# Side-chain edits in a minibinder against a DUF4468 protein

A tryptophan set in a loop was the landmark of this site on the DUF4468 domain-containing protein from the Chryseobacterium group. Its indole ring offered a 77-residue helical minibinder both a broad nonpolar face and a hydrogen-bond donor. All structures and binding effects here were computed, and none was measured.

Target sequence: MKKLLLLVFLVIMTTAFGQEKMKIVAGSLGVLKDQTEVNVEVKFENVLFMKENITEAQYLENRKKQVIENPKRGEEAWKKWIEEWEKYKKEYYVDYFAKGLNKTYKNISFKKDAAAKYTLLVETNWIFPGWHAGITAMTAEITGKIKLVETDNPSTVLAEIELKKFDKFVQNEEFVMEYGRIASAYESVGRYLGREIKKSLK

Starting binder: GPSEAEVKALFKIVVKSIFNNGEDGSEDMKKAFKKLIKFYREDPSEETFQKYLAILKESLDADTAERIMQTLKKKAA

Predicted starting complex, target first:
């Protein structure tokens, strides 16, 4: 009785959540069948933040105030924080996305700056950065799109995939900071996309 | 039971810790949360849950406030 109830519960949860988070809404991934290498890119332009849908500039201004006004932090901590924020945007979010892909679909090497025919492009639309309070935490969440494009002609969109509220919990020091939580969410996008590619290319 | 003012002051410390990512202020957060656990354990009614949730929602979004209350309820059990 208990084992049967748990199995039914797990099946219902996995099918519902999987279908809601990632969905191909145009085109197909079929061109990837013959590829051994695919380029990856994360676009971080015009992203809205928080339930209030504020701009990145507004979010950073609010965050700056919080850090500087904290008697245990101050301007040195803000300088470090904004340096890490920019480094994650420029370098690490795409690396985490690629890591998730490469972990879940092994037939293709996914990497940034690849001389590959096709690019998987993440267009991030909305971020909740999460929070951490020591005894409990809330993950970061990402909503946006993935486009499969021709690398040399990126206006040619071969597939479009909707992303809704992707997150991942990781128990480590990086997860304490917003940019670390967001990086974990990009890895989750990569893991789910790798599964979607596997399913699409069967 | 605890006064309403005391409960609000403890939750203010919790809210501040969330906004600061629980960095080296975690001792204040731990102490405040331990007192809130004790207070909730003394009256774990649904009425208390909703009263505390409403206080948190003054400063936090609903999902965050709910997460804090579920953590509190779990630790008070």
């Amino acid at each position: 009785m208990k084992k049967l109830l748990l199995l039914v519960f797990l099946v219902i949860m996995t099918t519902a959540f999987g279908q809601e988070k990632m969905k191909i809404v145009a085109g197909s991934l079929g061109v990837l069948k013959d590829q051994t290498e695919v380029n990856v890119e994360v676009k971080f332009e015009n992203v809205l933040f928080m339930k209030e849908n504020i701009t990145e500039a507004q979010y950073l201004e609010n965050r700056k105030k919080q850090v500087i006004e904290n008697p245990k932090r101050g301007e040195e901590a803000w300088k470090k924080w904004i340096e890490e924020w920019e480094k994650y945007k420029k370098e690490y979010y795409v690396d985490y996305f690629a890591k998730g892909l490469n972990k879940t679909y092994k037939n293709i090497s996914f990497k940034k700056d690849a001389a590959a025919k096709y690019t998987l492009l993440v267009e991030t639309n909305w971020i909740f950065p999460g929070w951490h309070a020591g005894i409990t935490a809330m993950t970061a969440e990402i909503t946006g799109k993935i486009k499969l494009v021709e690398t040399d002609n990126p206006s040619t969109v071969l597939a479009e995939i909707e992303l809704k509220k992707f997150d991942k919990f990781v128990q480590n020091e990086e997860f304490v900071m917003e940019y670390g939580r967001i990086a974990s969410a990009y890895e989750s996008v990569g893991r789910y996309l790798g599964r979607e590619i596997k399913k699409s290319l069967k | 039971g605890p006064s309403e003012a005391e409960v609000k002051a403890l939750f203010k410390i919790v809210v501040k810790s969330i906004f600061n990512n629980g960095e080296d202020g975690s001792e204040d957060m731990k102490k405040a949360f331990k007192k809130l656990i004790k207070f909730y354990r003394e009256d774990p009614s649904e009425e208390t849950f909703q009263k505390y949730l409403a206080i948190l929602k003054e400063s936090l979004d609903a999902d965050t406030a709910e997460r804090i209350m579920q953590t509190l309820k779990k630790k008070a059990a």

Every edit was made in the binder. Each mutant was built on, and compared with, the best design up to that point, called the parent sequence.

## 1. D24N

The D24N mutant, modelled with the target, was seemingly a weaker binder. Binder loop residue D24 had rested against target K72 and shared a backbone hydrogen bond with it. Asparagine removed a negative charge beside that lysine, but the mutant could not be placed reliably, so the cause stayed uncertain.

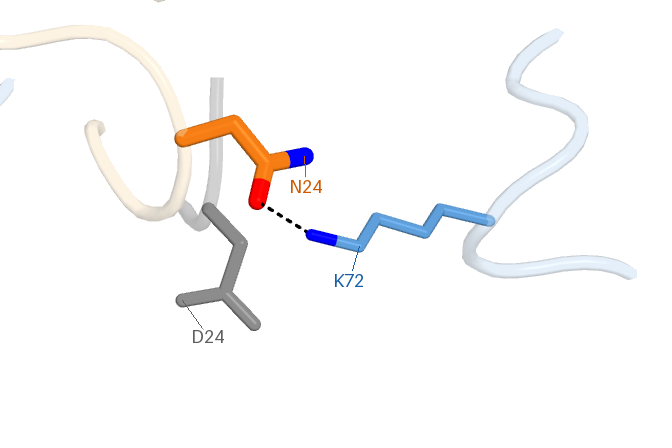
D24N beside target K72, with the old side chain gray, the new one orange and target residues blue. Each close-up shows one of several predicted models, with close polar atoms joined by dashes; the text goes by what most predictions agree on, which may be fewer bonds.

## 2. N21I

Judged against the parent sequence, the N21I mutant's predicted hold was far looser. From the binder's loop, N21 had hydrogen-bonded to target E178, R181 and the backbone of H132. No trustworthy pose emerged, but an isoleucine side chain cannot make such bonds, which probably explained the loss.

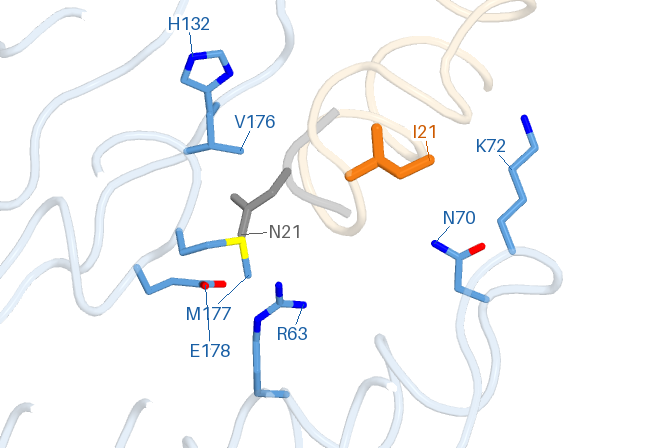
N21I laid onto the parent's pose, near target H132, V176, M177 and E178.

## 3. I68Y

I68Y was worth a look because it was predicted to impair binding. In binder helix 4, I68 had leaned on target W131. The mutant's placement was uncertain, though a tyrosine ring may have been too bulky for that space.

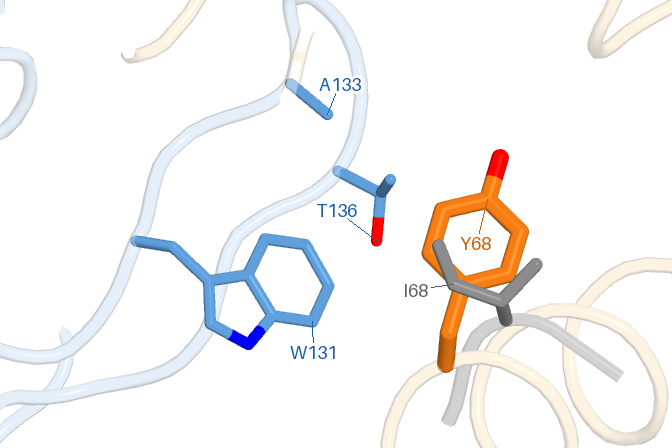
I68Y with target W131, A133 and T136.

## 4. I18L

Next came I18L, and the prediction was greatly reduced binding. I18 had met target W131 from binder helix 1. Leucine has the same size but branches farther from the backbone, so shape plausibly mattered, although there was no dependable pose to check.

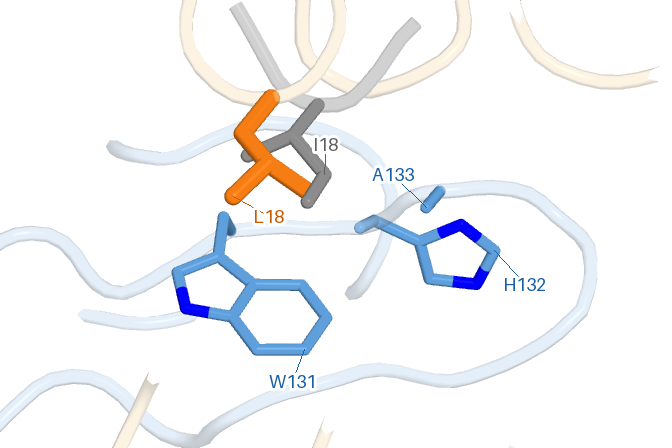
I18L with target W131, H132 and A133.

## 5. S17F

Modelled in the complex, S17F appeared to be a weaker binder. S17, in binder helix 1, had only grazed target H132 and A133. Phenylalanine may have crowded that loop, but the mutant's geometry was unresolved. The starting design remained the parent sequence.

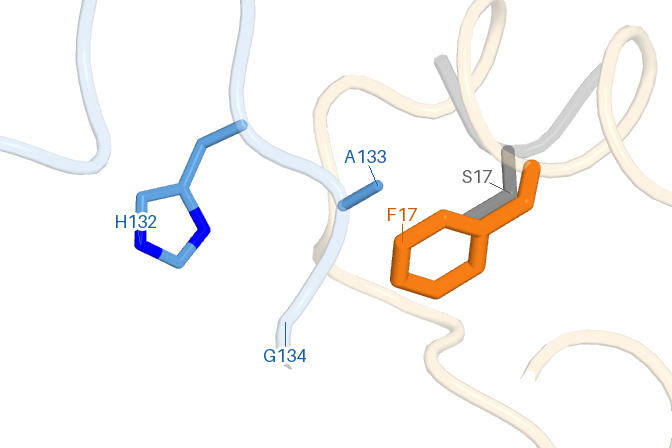
S17F beside target H132, A133 and G134.

## 6. T64S

Compared with the parent sequence, T64S had a firmer predicted hold. In binder helix 4, serine kept threonine's hydrogen bond and packing with target W131, while binder N20 gained a backbone hydrogen bond to target R73. Shedding a methyl group perhaps let the hydroxyl sit more comfortably by the ring. T64S was carried forward.

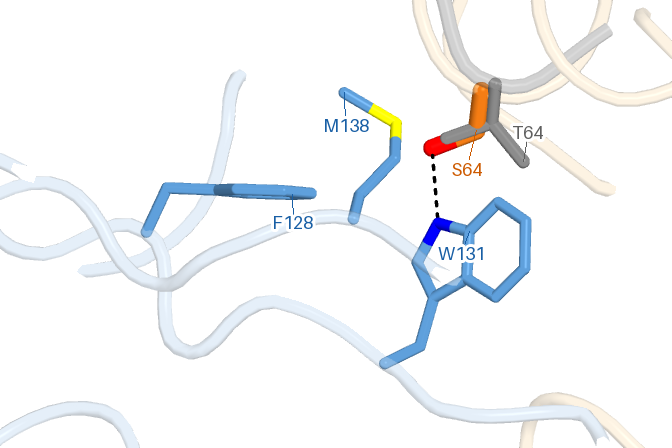
T64S with target F128, W131 and M138.

## 7. S26I

S26I made little difference to computed binding. S26, in binder helix 2, had lacked a consistent target partner, and isoleucine merely brushed target A133 and G134. Binder N21 gained a hydrogen bond to the target's V176 backbone, while binder N20, D24 and T71 lost bonds to target R73, K72 and T136, respectively. The edit was not kept.

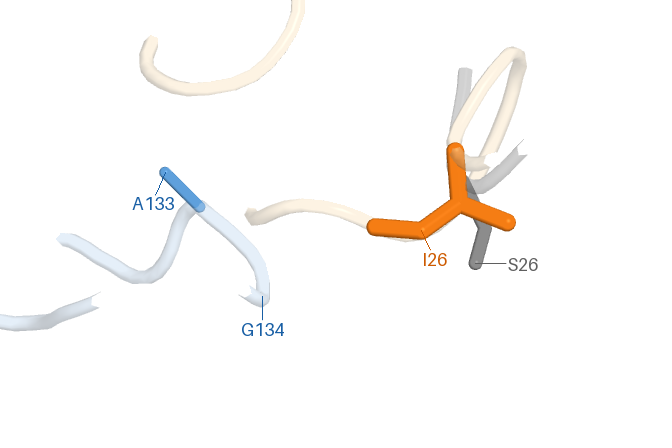
S26I near target A133 and G134.

## 8. E23Y

For E23Y, the predicted call was essentially unchanged binding. Binder loop residue E23 had formed a salt bridge with target R73 and touched M177, whereas tyrosine lay against both. That packing may have offset the loss of the bridge and of other contacts, including binder D24's salt bridge to target R73. The parent sequence kept E23.

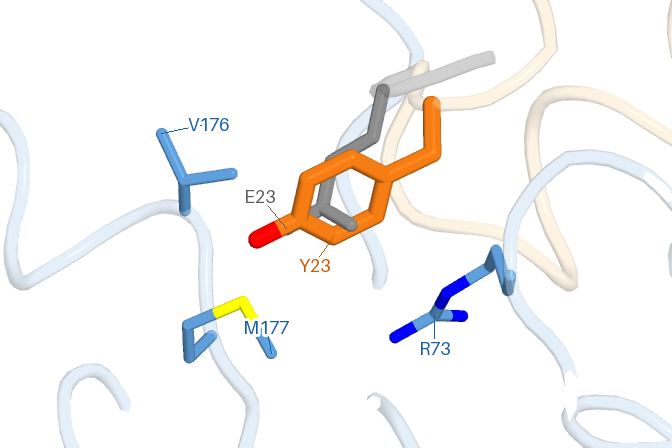
E23Y with target R73, V176 and M177.

## 9. R67Y

The modelled R67Y mutant seemed to bind more weakly and was set aside. Like arginine, tyrosine at this binder helix 4 position pressed against target W131 and M138 and hydrogen-bonded to the A137 backbone. The cost may have arisen elsewhere, since binder N20, N21 and D24 lost hydrogen bonds to target R73, R181 and K72, respectively.

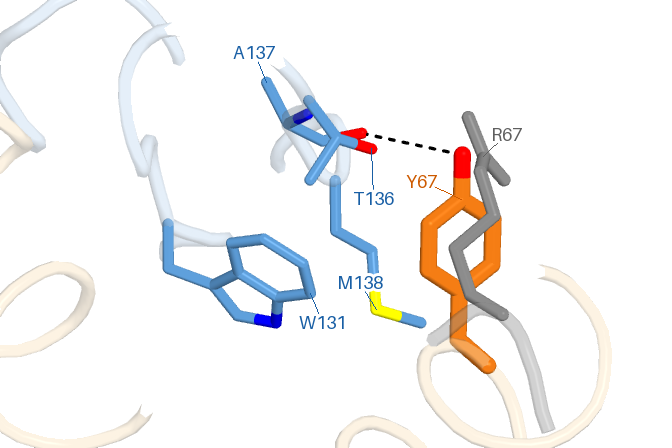
R67Y with target W131, T136, A137 and M138.

## 10. I68V

Against the parent sequence, I68V was predicted to hold the target more firmly. Valine still met target W131, although binder N20 and D24 lost contacts around target K72 and R73, so the contacts alone did not explain the gain. Together with I68Y, the result suggested that a compact side chain fitted best here. I68V joined T64S in the parent sequence.

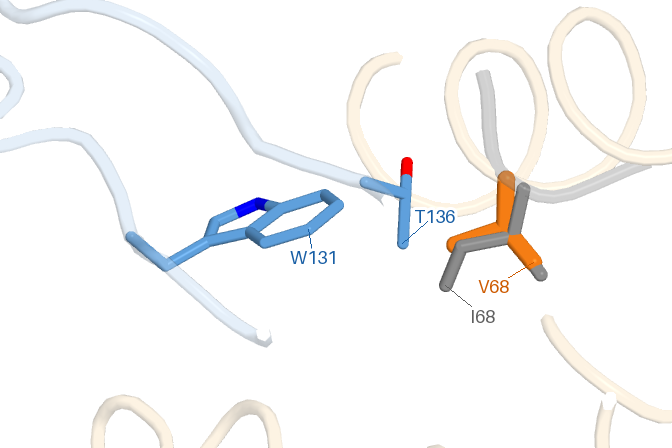
I68V beside target W131 and T136.

## 11. I18L with T64S and I68V

I18L, tried on the updated parent sequence, again impaired predicted binding. Leucine retained the packing with target W131 and added a main-chain hydrogen bond with H132. Among other shifts, however, binder N21 lost its bond to that histidine's backbone, and binder D63 came close to the like-charged target E141. The altered branching may have nudged the whole interface, and I18 stayed.

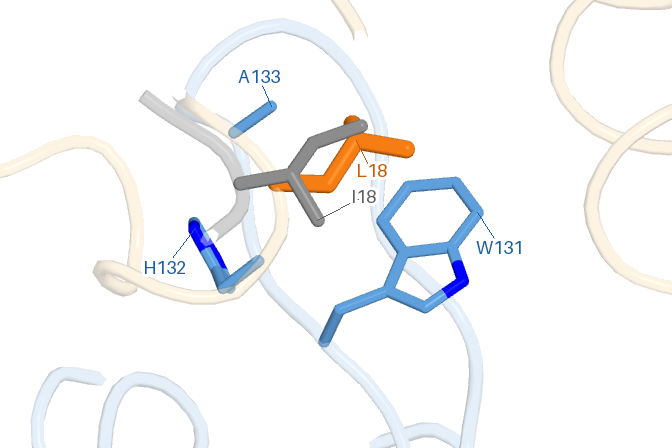
I18L near target W131, H132 and A133.

## 12. D63E

The prediction for D63E was no real change in binding. In binder helix 4, glutamate preserved aspartate's packing and salt bridge with target K51. It also lay near the negative target E141, apparently at little net cost. The edit was not adopted.

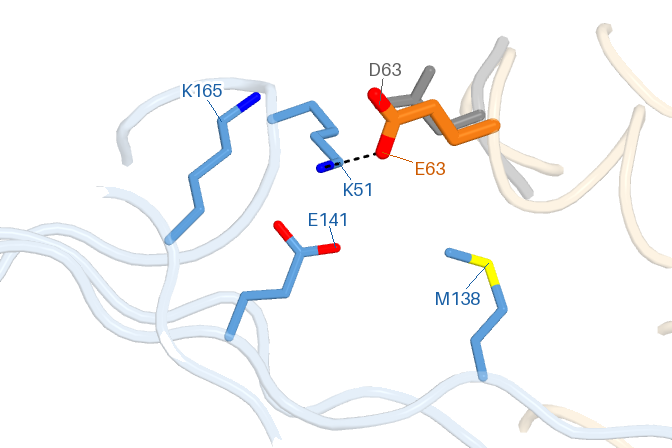
D63E with target K51, M138, E141 and K165.

## 13. G22I

In the modelled complex, G22I seemed no different as a binder. The binder's loop glycine had shared a main-chain hydrogen bond with target H132, whereas isoleucine only skimmed that region. Binder E23 picked up backbone hydrogen bonds with target H132 and G134, perhaps compensating for this and for lost contacts with target R181 and K51. G22 was retained.

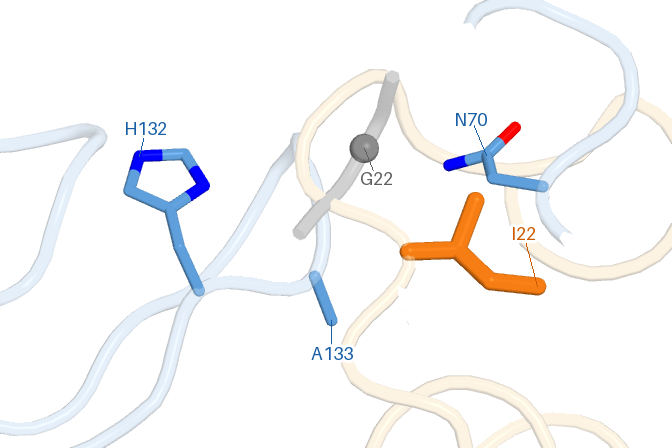
G22I near target N70, H132 and A133.

## 14. D24V

Relative to the parent sequence, the computed hold of D24V was neither firmer nor looser, and D24 stayed. Valine gave up the backbone hydrogen bond to target K72 and made only glancing contact with N70. The charge therefore seemed dispensable in this parent sequence, which argued against blaming the D24N result on charge alone.

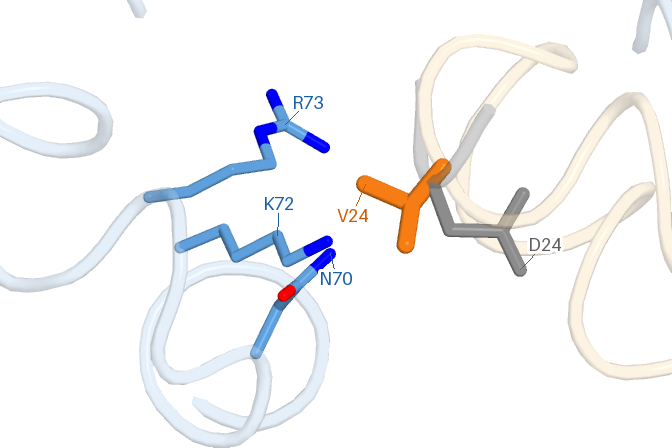
D24V with target N70, K72 and R73.

## 15. D63V

D63V deserved attention because it impaired modelled binding. Valine touched target K51 and M138 but could not replace aspartate's salt bridge to the lysine. Since glutamate had been tolerated, a negative charge here probably counted for more than extra nonpolar contact. The edit was dropped.

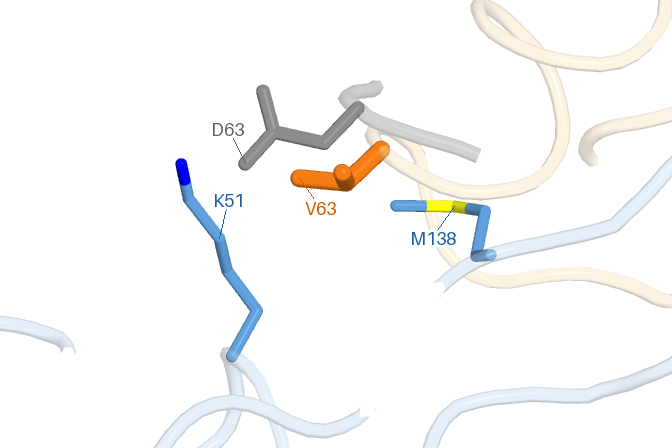
D63V beside target K51 and M138.

## 16. F19D

With F19D, the predicted call was enhanced binding. In binder helix 1, F19 had made a backbone hydrogen bond to target R63, and D19 made one to Q66 instead. Binder E23 gained a backbone hydrogen bond to target N70 and binder K75 settled against target I135, while some packing with target M177 and K51 disappeared. Aspartate may have suited this polar, partly basic patch better than an aromatic ring did. F19D was carried forward.

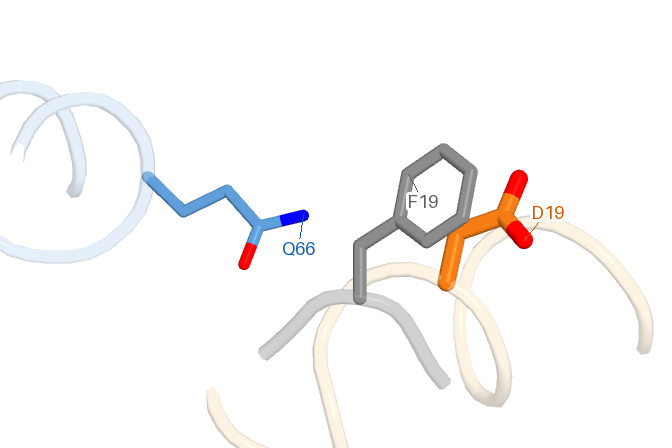
F19D beside target Q66.

## 17. S17E

The S17E mutant, modelled with the target, looked like a weaker binder and was not kept. Glutamate sat against target A133, which serine had scarcely reached, but binder D19 and E23 lost their backbone hydrogen bonds to target Q66 and N70. As with S17F, a larger side chain may have disturbed the neighbouring contacts.

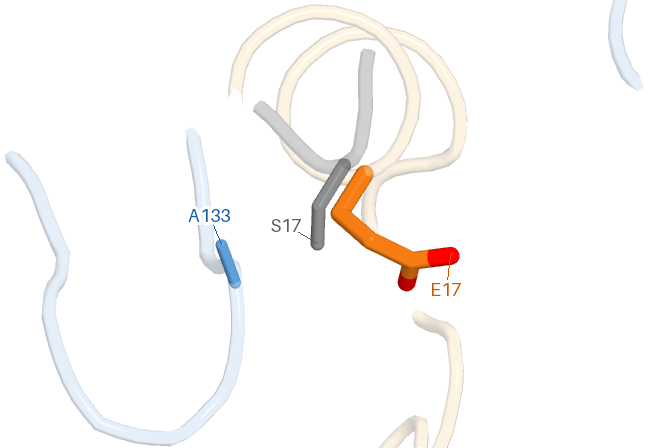
S17E beside target A133.

## The resulting design and the target's preferences

The best design of the series carried F19D, T64S and I68V. It was predicted to bind far better than the start, with a confidently modelled interface.

Final binder: GPSEAEVKALFKIVVKSIDNNGEDGSEDMKKAFKKLIKFYREDPSEETFQKYLAILKESLDADSAERVMQTLKKKAA

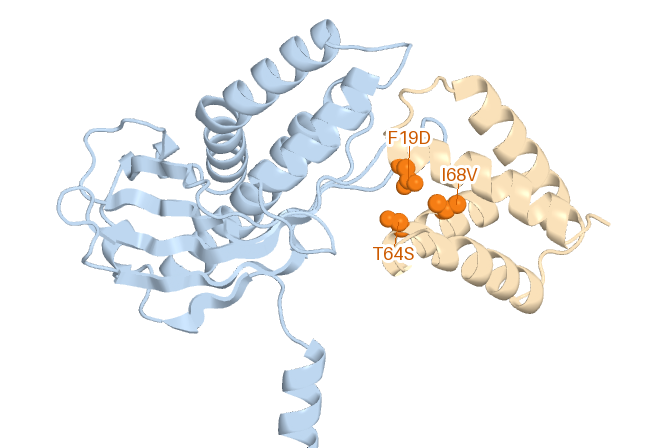
The whole final complex, with the target pale blue, the binder pale orange and the side chains changed by F19D, T64S and I68V as orange spheres.

The predictions favored a closely fitted cradle around target W131: isoleucine at binder position 18, a small hydroxyl at 64, arginine at 67 and compact valine at 68. Nearby, binder F33 and K75 rested on target I135, and binder T71 hydrogen-bonded to target T136, though these positions were never varied.

Among the polar contacts, the models favored asparagine at binder position 21, bonding to target R181 and the H132 and V176 backbones. They also preferred aspartate over phenylalanine at binder position 19, and an acidic residue at 63 facing target K51. Binder positions 22, 23 and 26 tolerated the edits tried, while 24 gave mixed results. The predictions argued against leucine at 18, larger side chains at 17, tyrosine at 67 or 68, and nonpolar replacements at 21 or 63.